Biochemist: The target is a beta-lactamase-inhibitor-like PepSY-like domain-containing protein from unclassified Bacteroidota.

Target sequence: MSFSFLKKDHKSIPEFINLKLFTFFPRAINIEWNKNQNTFEALFYMDEVELIAKLNDKGELIEYKKNIRKNEIPETVRLKTCEHGEIMSAIAIYFGEKEHYEIIIRQKDLVRYLLILDSQGTLLEKRMV

Starting nanobody: QVQLQESGGGLVQAGGSLRLSCAASGSTRGINEVGWYRQAPGKQRELVAVITGFGTNYADSVKGRFTISRDNAKNTVYLQMDSLRPEDTAVYYCNALSGLFEQKSYWGQGTQVTVSS

Here is the predicted structure of the unmutated complex.
């Protein structure tokens, strides 16, 4: 099946940007594009996982995020996160050679927090959301 | 840009049941969590129930009486409220949390539930 589907934004997405996405995510489907000044964000599915990817105007992949299952959270990250509360959702973030995790937790009082951890389980940020 | 519309509130006698609906429209992709909150007069808004891809969770005061569920075909989250008590009287709000775009939440306008003794 072709690139037949530069869906909603045929008018603001250069064709080469769309093609670049497939070099990084060969099985991407249901792609929705947004443009923010000099960057392009694609929301899509691959292998039944929802992802968002950000490309610059040269078609280079700057960052991507994906929803992950609880069993896909690295053990060190999961153990550190569980010290703070019950895990409600998890997103892996990839940028450059770095990998971070955005995790939503709730404590017994049900207050919702966002935690950001690096791949070593170091807590980088905790804030109420 | 998600819009949430609650419905199903009303007046019910203690011991009765209601089913609240939270219908989502607009750009609903990237939503990782939907929850029901309530606010009684003079009190702070509190979480009642939440549903995510990882499961459900409930406030202790409603466990065993309330059930949250999702119908993806209708883009709707429900709160089944059984064995209602006067202390469940509140405005009930739906909240959706976006995960993939930004960690932003969206609120409905609320639906009144009044439980008479």
């Amino acid at each position: 099946m072709s690139f037949s589907f530069l869906k909603k934004d045929h008018k603001s997405i250069p064709e080469f940007i769309n093609l670049k996405l497939f070099t990084f995510f060969p099985r991407a489907i249901n792609i929705e594009w947004n443009k923010n000044q000099n960057t392009f964000e694609a929301l899509f599915y691959m292998d039944e996982v929802e992802l968002i990817a950000k490309l610059n105007d040269k078609g280079e992949l700057i960052e991507y995020k994906k929803n992950i299952r609880k069993n896909e959270i690295p053990e060190t990250v999961r153990l550190k996160t569980c010290e703070h509360g019950e895990i409600m959702s998890a997103i892996a973030i990839y940028f450059g050679e770095k990998e971070h995790y955005e995790i939503i937790i709730r404590q017994k009082d049900l207050v919702r927090y966002l935690l950001i951890l690096d791949s070593q389980g170091t807590l980088l940020e905790k804030r109420m959301v | 840009q998600v819009q949430l519309q609650e419905s199903g509130g009303g007046l019910v006698q203690a011991g009765g049941s209601l089913r609240l609906s939270c219908a989502a429209s607009g750009s609903t992709r990237g939503i990782n969590e939907v929850g029901w909150y309530r606010q009684a007069p003079g009190k702070q808004r509190e979480l009642v129930a939440v549903i995510t891809g990882f499961g459900t969770n409930y406030a202790d005061s409603v466990k065993g009486r309330f059930t949250i569920s999702r119908d993806n075909a209708k883009n709707t989250v429900y709160l089944q409220m059984d064995s209602l008590r006067p202390e469940d009287t509140a405005v009930y709000y739906c909240n959706a949390l976006s995960g993939l775009f930004e960690q932003k939440s969206y609120w409905g306008q609320g639906t009144q539930v009044t439980v008479s003794s």

Structural biologist: All the structures and binding effects we discuss are predicted, and none is measured.

Biochemist: Numbering each chain sequentially, without an antibody scheme, what does p.Glu33Asp/p.Phe54Trp do to the nanobody?

Structural biologist: Glu33 in CDR1 forms salt bridges with target Arg106 and Arg112. Phe54 in CDR2 rests against target Arg69, Lys70 and the strand from Ile87 to Ala90. Computed binding goes down, so the starting nanobody remains our template. No reliable pose emerges; a shorter acid, a larger ring or both could be responsible.

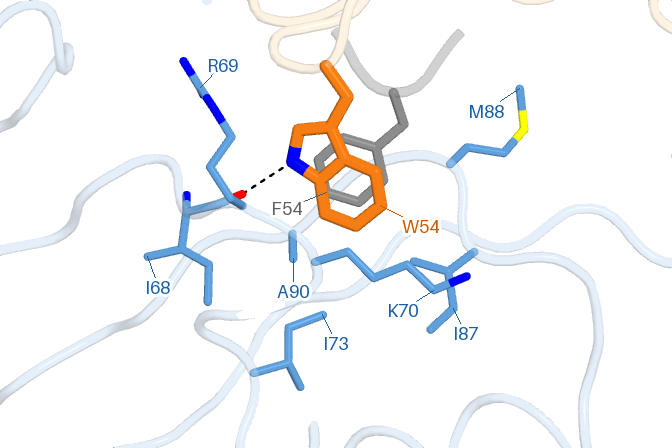
Binder p.Phe54Trp, with the old side chain gray, the new one orange, and target residues including Arg69, Lys70 and Met88 blue. Dashes in these pictures mark polar contacts in a single prediction; the text follows the consensus of the predictions, so the two can differ.

Biochemist: What about p.Gly30Thr in CDR1?

Structural biologist: The glycine backbone hydrogen-bonds to target Glu50. Computed binding goes up, and this design becomes the template. Threonine only grazes target Leu43, which hardly explains the gain, though replacing a flexible glycine may steady the loop.

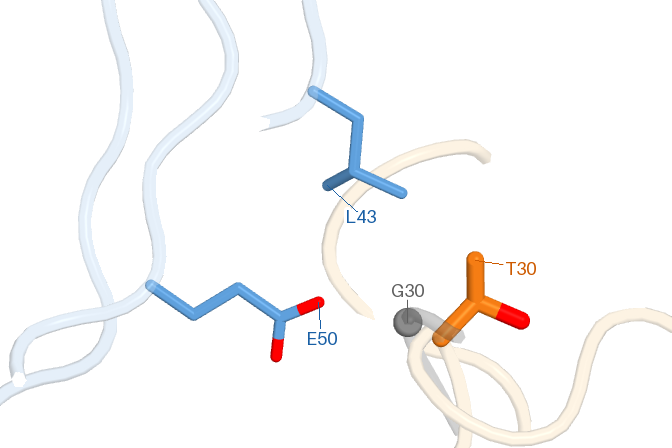
Binder p.Gly30Thr beside target Leu43 and Glu50.

Biochemist: And p.Tyr58Glu/p.Ser105Met?

Structural biologist: Tyr58 in CDR2 has no lasting contact with the target, while Ser105 in CDR3 brushes target Arg112. Computed binding goes down sharply. The complex cannot be placed reliably, and this pair alone cannot tell us which substitution matters.

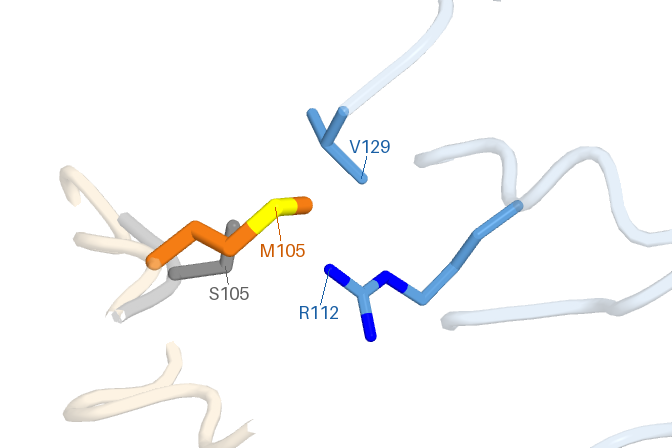
Binder p.Ser105Met, laid onto the template's pose, near target Arg112 and Val129.

Biochemist: How does p.Gln103Val fare?

Structural biologist: This CDR3 glutamine hydrogen-bonds to target Glu102 and lies against target Ile104 and Leu114. The substitution sends computed binding far down. There is no dependable pose, but valine is shorter and lacks the amide, so it probably sacrifices both reach and the hydrogen bond.

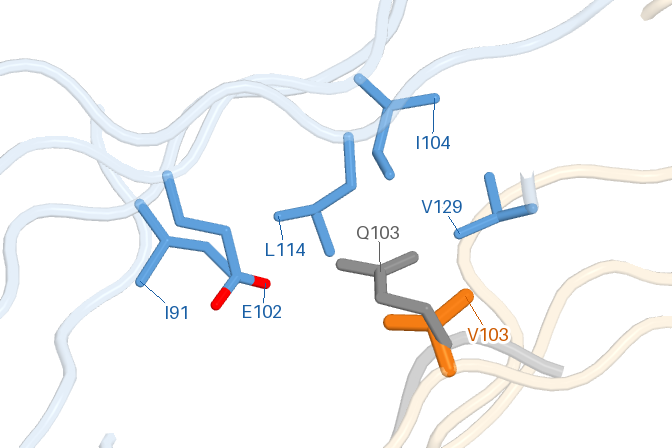
Binder p.Gln103Val with target Glu102, Ile104 and Leu114.

Biochemist: What happens with p.Arg29His/p.Leu100Phe?

Structural biologist: Arg29 in CDR1 pairs with the target's Glu32 and Glu50, hydrogen-bonds to its Asn30 backbone, and touches its Leu43 and Tyr45. Leu100 in CDR3 nestles among target Glu50 to Ile52, Lys65 to Asn67, and Ile91. Computed binding goes down steeply, leaving the pose uncertain. A short, mostly neutral histidine would plausibly lose the salt bridges, although the two effects are not separated here.

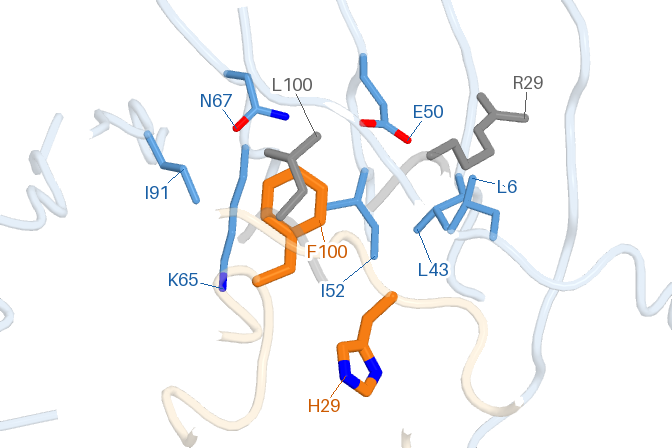
Binder p.Arg29His/p.Leu100Phe near target Leu43, Glu50, Ile52 and Lys65.

Biochemist: Suppose the design carries p.Thr52Ser/p.Leu100Met.

Structural biologist: Thr52 in CDR2 leans on target Met88 and hydrogen-bonds to its backbone, while binder Leu100 occupies the site just described. Computed binding goes down a long way. Without a trustworthy pose, I can only suggest that losing a methyl group, exchanging a branched chain for a flexible one, or both, loosens the packing.

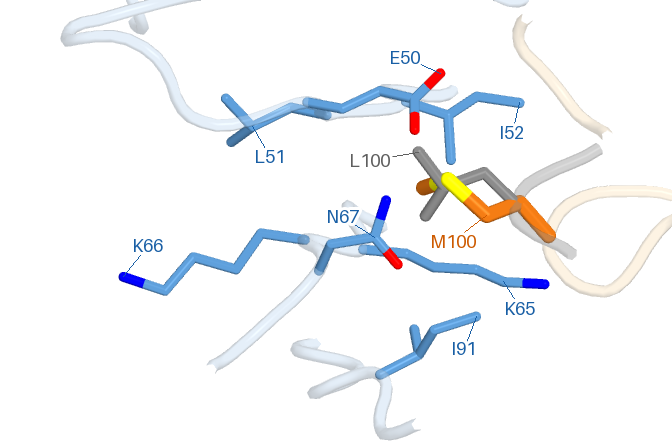
Binder p.Leu100Met among target Ile52, Lys65 and Ile91.

Biochemist: What of p.Asn57Lys/p.Tyr58Glu, both in CDR2?

Structural biologist: Binder Asn57 hydrogen-bonds to target Glu86, and binder Tyr58 has no steady partner. Computed binding goes up, and both substitutions join the template. The lysine forms a salt bridge with target Glu86, while the glutamate makes no lasting contact. The charge pair is an attractive explanation, but neither substitution appears alone. Binder Glu58 is at least tolerated here, which casts suspicion on its earlier companion, p.Ser105Met.

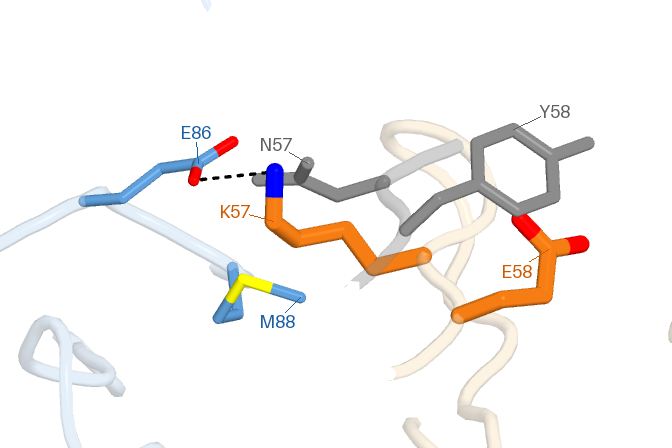
Binder p.Asn57Lys/p.Tyr58Glu with target Glu86 and Met88.

Biochemist: How about p.Ser27Asp/p.Ser105Ala?

Structural biologist: Ser27 in CDR1 makes no persistent contact, and binder Ser105 only skims target Arg112. Computed binding goes down heavily, with no convincing pose. Those sparse contacts do not explain the loss.

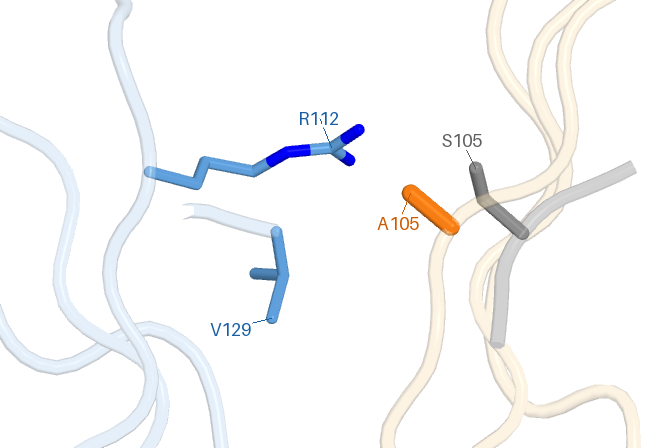
Binder p.Ser105Ala near target Arg112 and Val129.

Biochemist: What does p.Val50Leu do?

Structural biologist: Val50 in CDR2 lightly touches target Met88 and Arg106. With leucine, computed binding goes down markedly. The new side chain presses against target Arg106, but the binder's framework Leu47 loses its contact with that arginine. The extra bulk may disturb an already close fit.

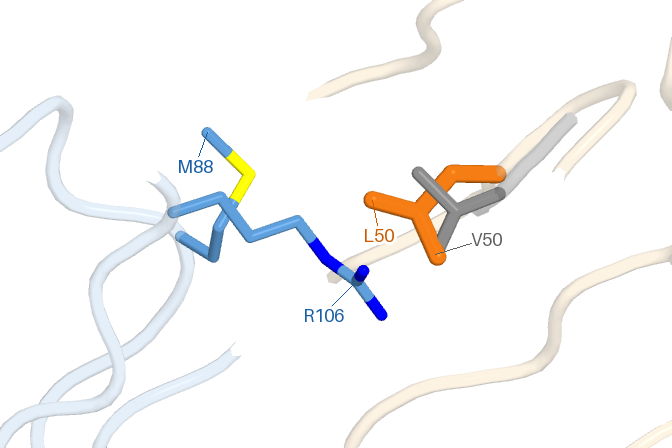
Binder p.Val50Leu beside target Met88 and Arg106.

Biochemist: And p.Leu97Phe in CDR3?

Structural biologist: The leucine sits against target Ile104 and Arg112. Computed binding is essentially unchanged, so the template keeps leucine. Phenylalanine retains both contacts and reaches target Val129. Elsewhere, binder Phe54 meets target Ala90, binder Lys57 meets target Leu110, and binder Gln103 hydrogen-bonds to target Arg127. There seems to be room for the ring, but the added contacts bring no clear predicted benefit.

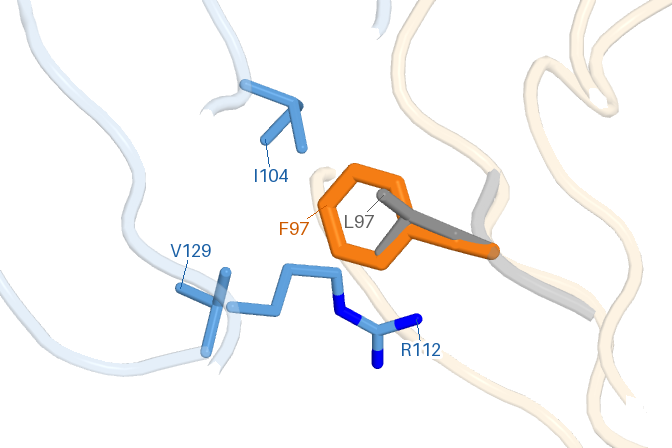
Binder p.Leu97Phe with target Ile104, Arg112 and Val129.

Biochemist: What comes of p.Phe54Tyr?

Structural biologist: The phenylalanine lies against target Arg69, Lys70 and Ile87 to Ser89. Computed binding goes up, and tyrosine enters the template. It preserves that packing and adds hydrogen bonds to the backbone of target Ile68 and Lys70, while binder Lys57 gains contact with target Leu110. The hydroxyl probably helps by finding polar partners without displacing the ring.

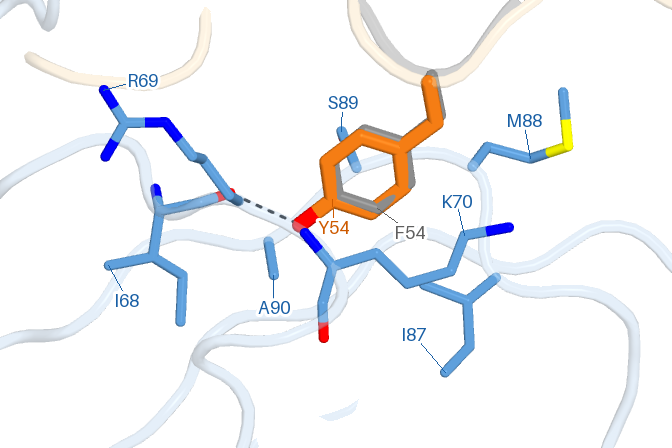
Binder p.Phe54Tyr among target Ile68, Arg69, Lys70 and Met88.

Biochemist: How does p.Glu33Gln compare?

Structural biologist: The glutamate bridges target Arg106 and Arg112. Computed binding goes down drastically, and no pose is well supported. Glutamine is nearly the same size but neutral, which suggests that these arginines need a negative partner. The earlier aspartate design hints that reach matters too, though it carries a second substitution.

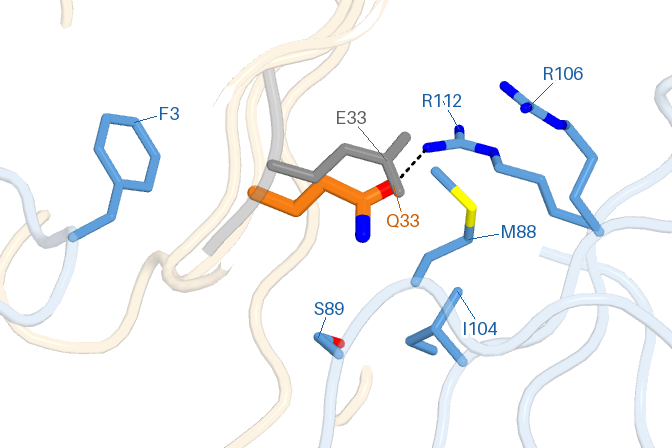
Binder p.Glu33Gln near target Arg106 and Arg112.

Biochemist: What about p.Leu100Phe by itself?

Structural biologist: In this template the leucine touches target Glu50 to Ile52, Lys65, Lys66 and Ile91. Computed binding holds about level, and leucine stays. The ring keeps those contacts, adds target Leu43 and Asn67, and its backbone hydrogen-bonds to target Lys65, but binder Gln103 loses its bond to target Glu102. This tolerance points toward p.Arg29His as the problem in the earlier pair, although the template has since changed.

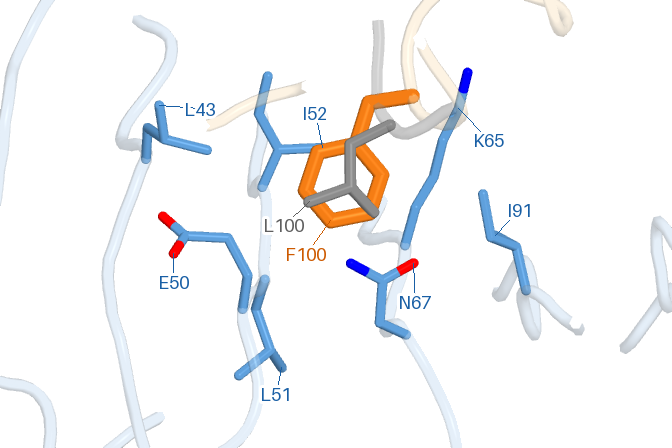
Binder p.Leu100Phe among target Leu43, Ile52, Lys65 and Asn67.

Biochemist: And p.Ser105Met alone?

Structural biologist: The serine still just brushes target Arg112. Computed binding goes down sharply. Methionine settles against that arginine, while binder Arg29 loses its bond to the target's Asn30 backbone and its packing against target Glu32 and Glu50. The substitution may unsettle the wider interface. Bulk need not be the whole reason, since the paired design with alanine here also fares badly.

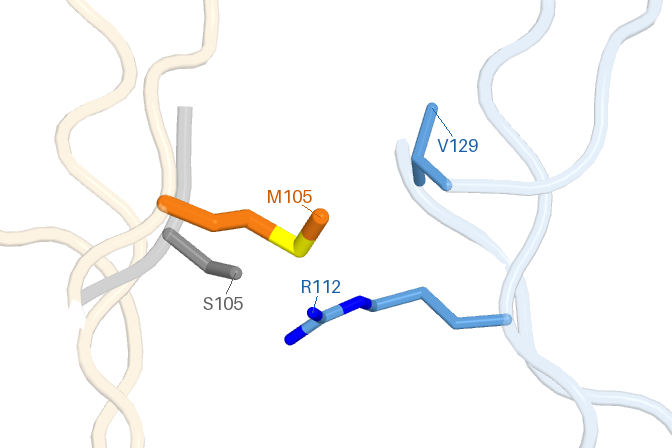
Binder p.Ser105Met beside target Arg112 and Val129.

Biochemist: What is predicted for p.Arg29Tyr/p.Leu97Phe?

Structural biologist: Binder Arg29 has its salt bridges to target Glu32 and Glu50, and binder Leu97 contacts target Ile104 and Arg112. Computed binding goes down. In a shifted pose, tyrosine touches target Glu32 and Leu43 and bonds to the latter's backbone, while phenylalanine again reaches target Val129. Binder Tyr54 and Gln103 also gain hydrogen bonds. Since p.Leu97Phe alone is about neutral, the missing salt bridges are the likelier cause.

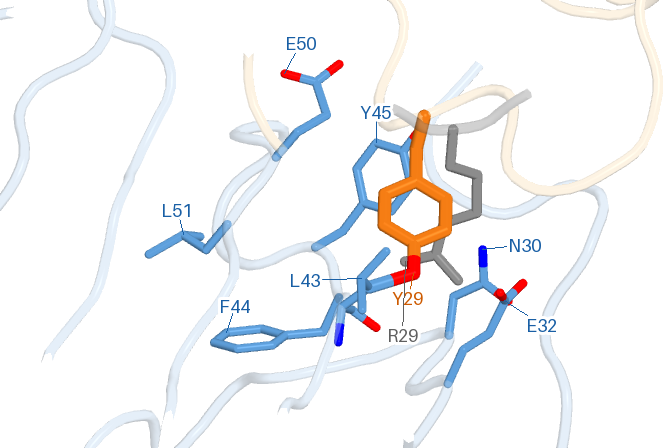
Binder p.Arg29Tyr with target Glu32, Leu43 and Glu50.

Biochemist: Where does p.Tyr54Lys/p.Phe101Asn lead?

Structural biologist: Binder Tyr54 supplies ring packing and bonds to the backbone of target Ile68 and Lys70, and Phe101 in CDR3 rests on target Ile52. Computed binding goes far down. The lysine lands near the like charge of target Lys70, and asparagine scarcely reaches target Glu41, Ile52 and Lys65. The pose moves, breaking hydrogen bonds from binder Asn32 to target Asn67 and from binder Tyr37 to target Arg106. Repulsion and lost aromatic packing may both contribute.

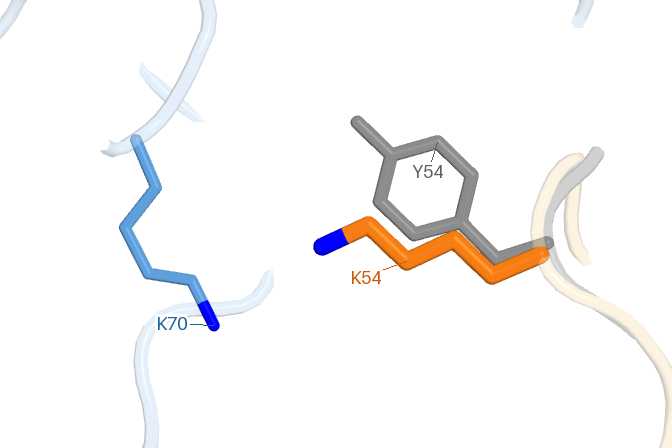
Binder p.Tyr54Lys near target Lys70, with the old binder laid onto the new pose.

Biochemist: What about p.Tyr54Phe/p.Ser105Met?

Structural biologist: The tyrosine has those same backbone partners, and the serine its faint contact with target Arg112. Computed binding goes down substantially. Phenylalanine keeps the packing without the hydrogen bonds, and methionine finds no stable partner. The binder shifts, and its Arg29, Thr30 and Asn32 each lose a contact. As p.Ser105Met alone causes a large drop, the hydroxyl's share is unclear.

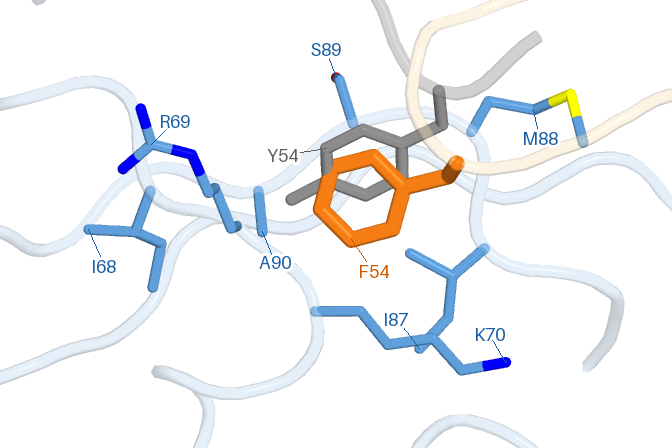
Binder p.Tyr54Phe among target Ile68, Lys70 and Met88.

Biochemist: How does p.Thr52Ser do on its own?

Structural biologist: The threonine both packs against target Met88 and bonds to its backbone. Computed binding goes down steeply. Serine keeps the hydrogen bond but loses the packing, and binder Leu100 parts from target Leu51. The methyl group appears important, which could also account for the earlier design pairing this substitution with p.Leu100Met.

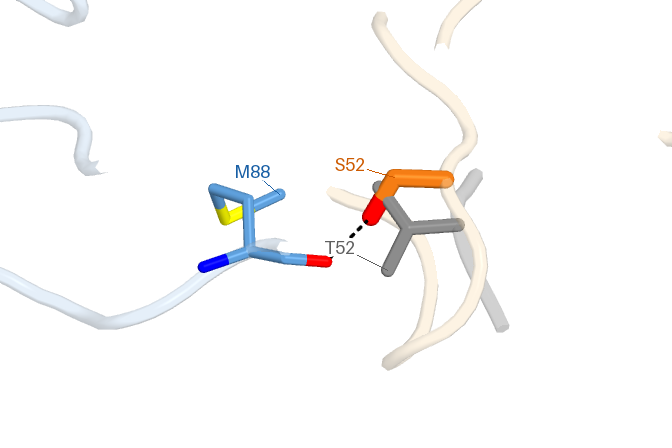
Binder p.Thr52Ser beside target Met88.

Biochemist: Which design comes out best overall?

Structural biologist: The one carrying p.Gly30Thr/p.Phe54Tyr/p.Asn57Lys/p.Tyr58Glu. Its computed binding is far above that of the starting nanobody, and its interface is predicted with confidence.

Final sequence: QVQLQESGGGLVQAGGSLRLSCAASGSTRTINEVGWYRQAPGKQRELVAVITGYGTKEADSVKGRFTISRDNAKNTVYLQMDSLRPEDTAVYYCNALSGLFEQKSYWGQGTQVTVSS

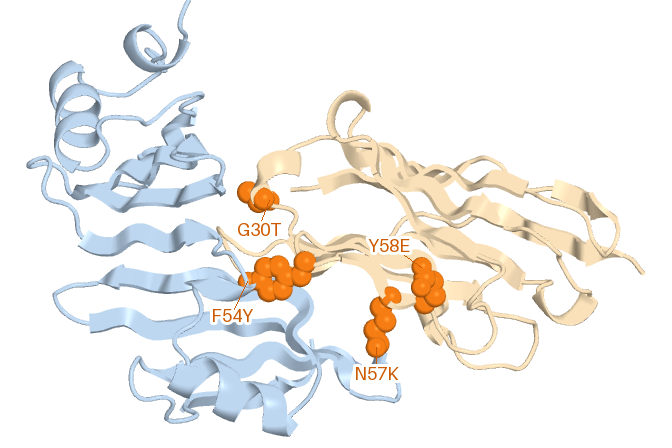
The whole final complex, with the target pale blue, the binder pale orange, and side chains that differ from the start as orange spheres.

Biochemist: So what does this target want from a binder?

Structural biologist: The predictions favor complementary charges: binder Arg29 facing target Glu32 and Glu50, binder Glu33 facing target Arg106 and Arg112, and probably binder Lys57 facing target Glu86. They also favor side chains that combine packing with hydrogen bonding: binder Tyr54 by target Ile68 to Lys70, binder Thr52 on target Met88, and binder Gln103 at target Glu102. Threonine is preferred to glycine at binder position 30. The binder's positions 97, 100 and 101 supply hydrophobic packing, with leucine and phenylalanine about equal at the first two.

On the binder, the predictions argue against removing the charges at 29 and 33, trimming Thr52 or Gln103, enlarging Val50 to leucine, or replacing Ser105, particularly with methionine. A positive charge at 54 also looks unfavorable, though that evidence comes from a paired substitution. Extra contacts from a larger side chain are a poor guide by themselves, because they can come at the expense of contacts elsewhere.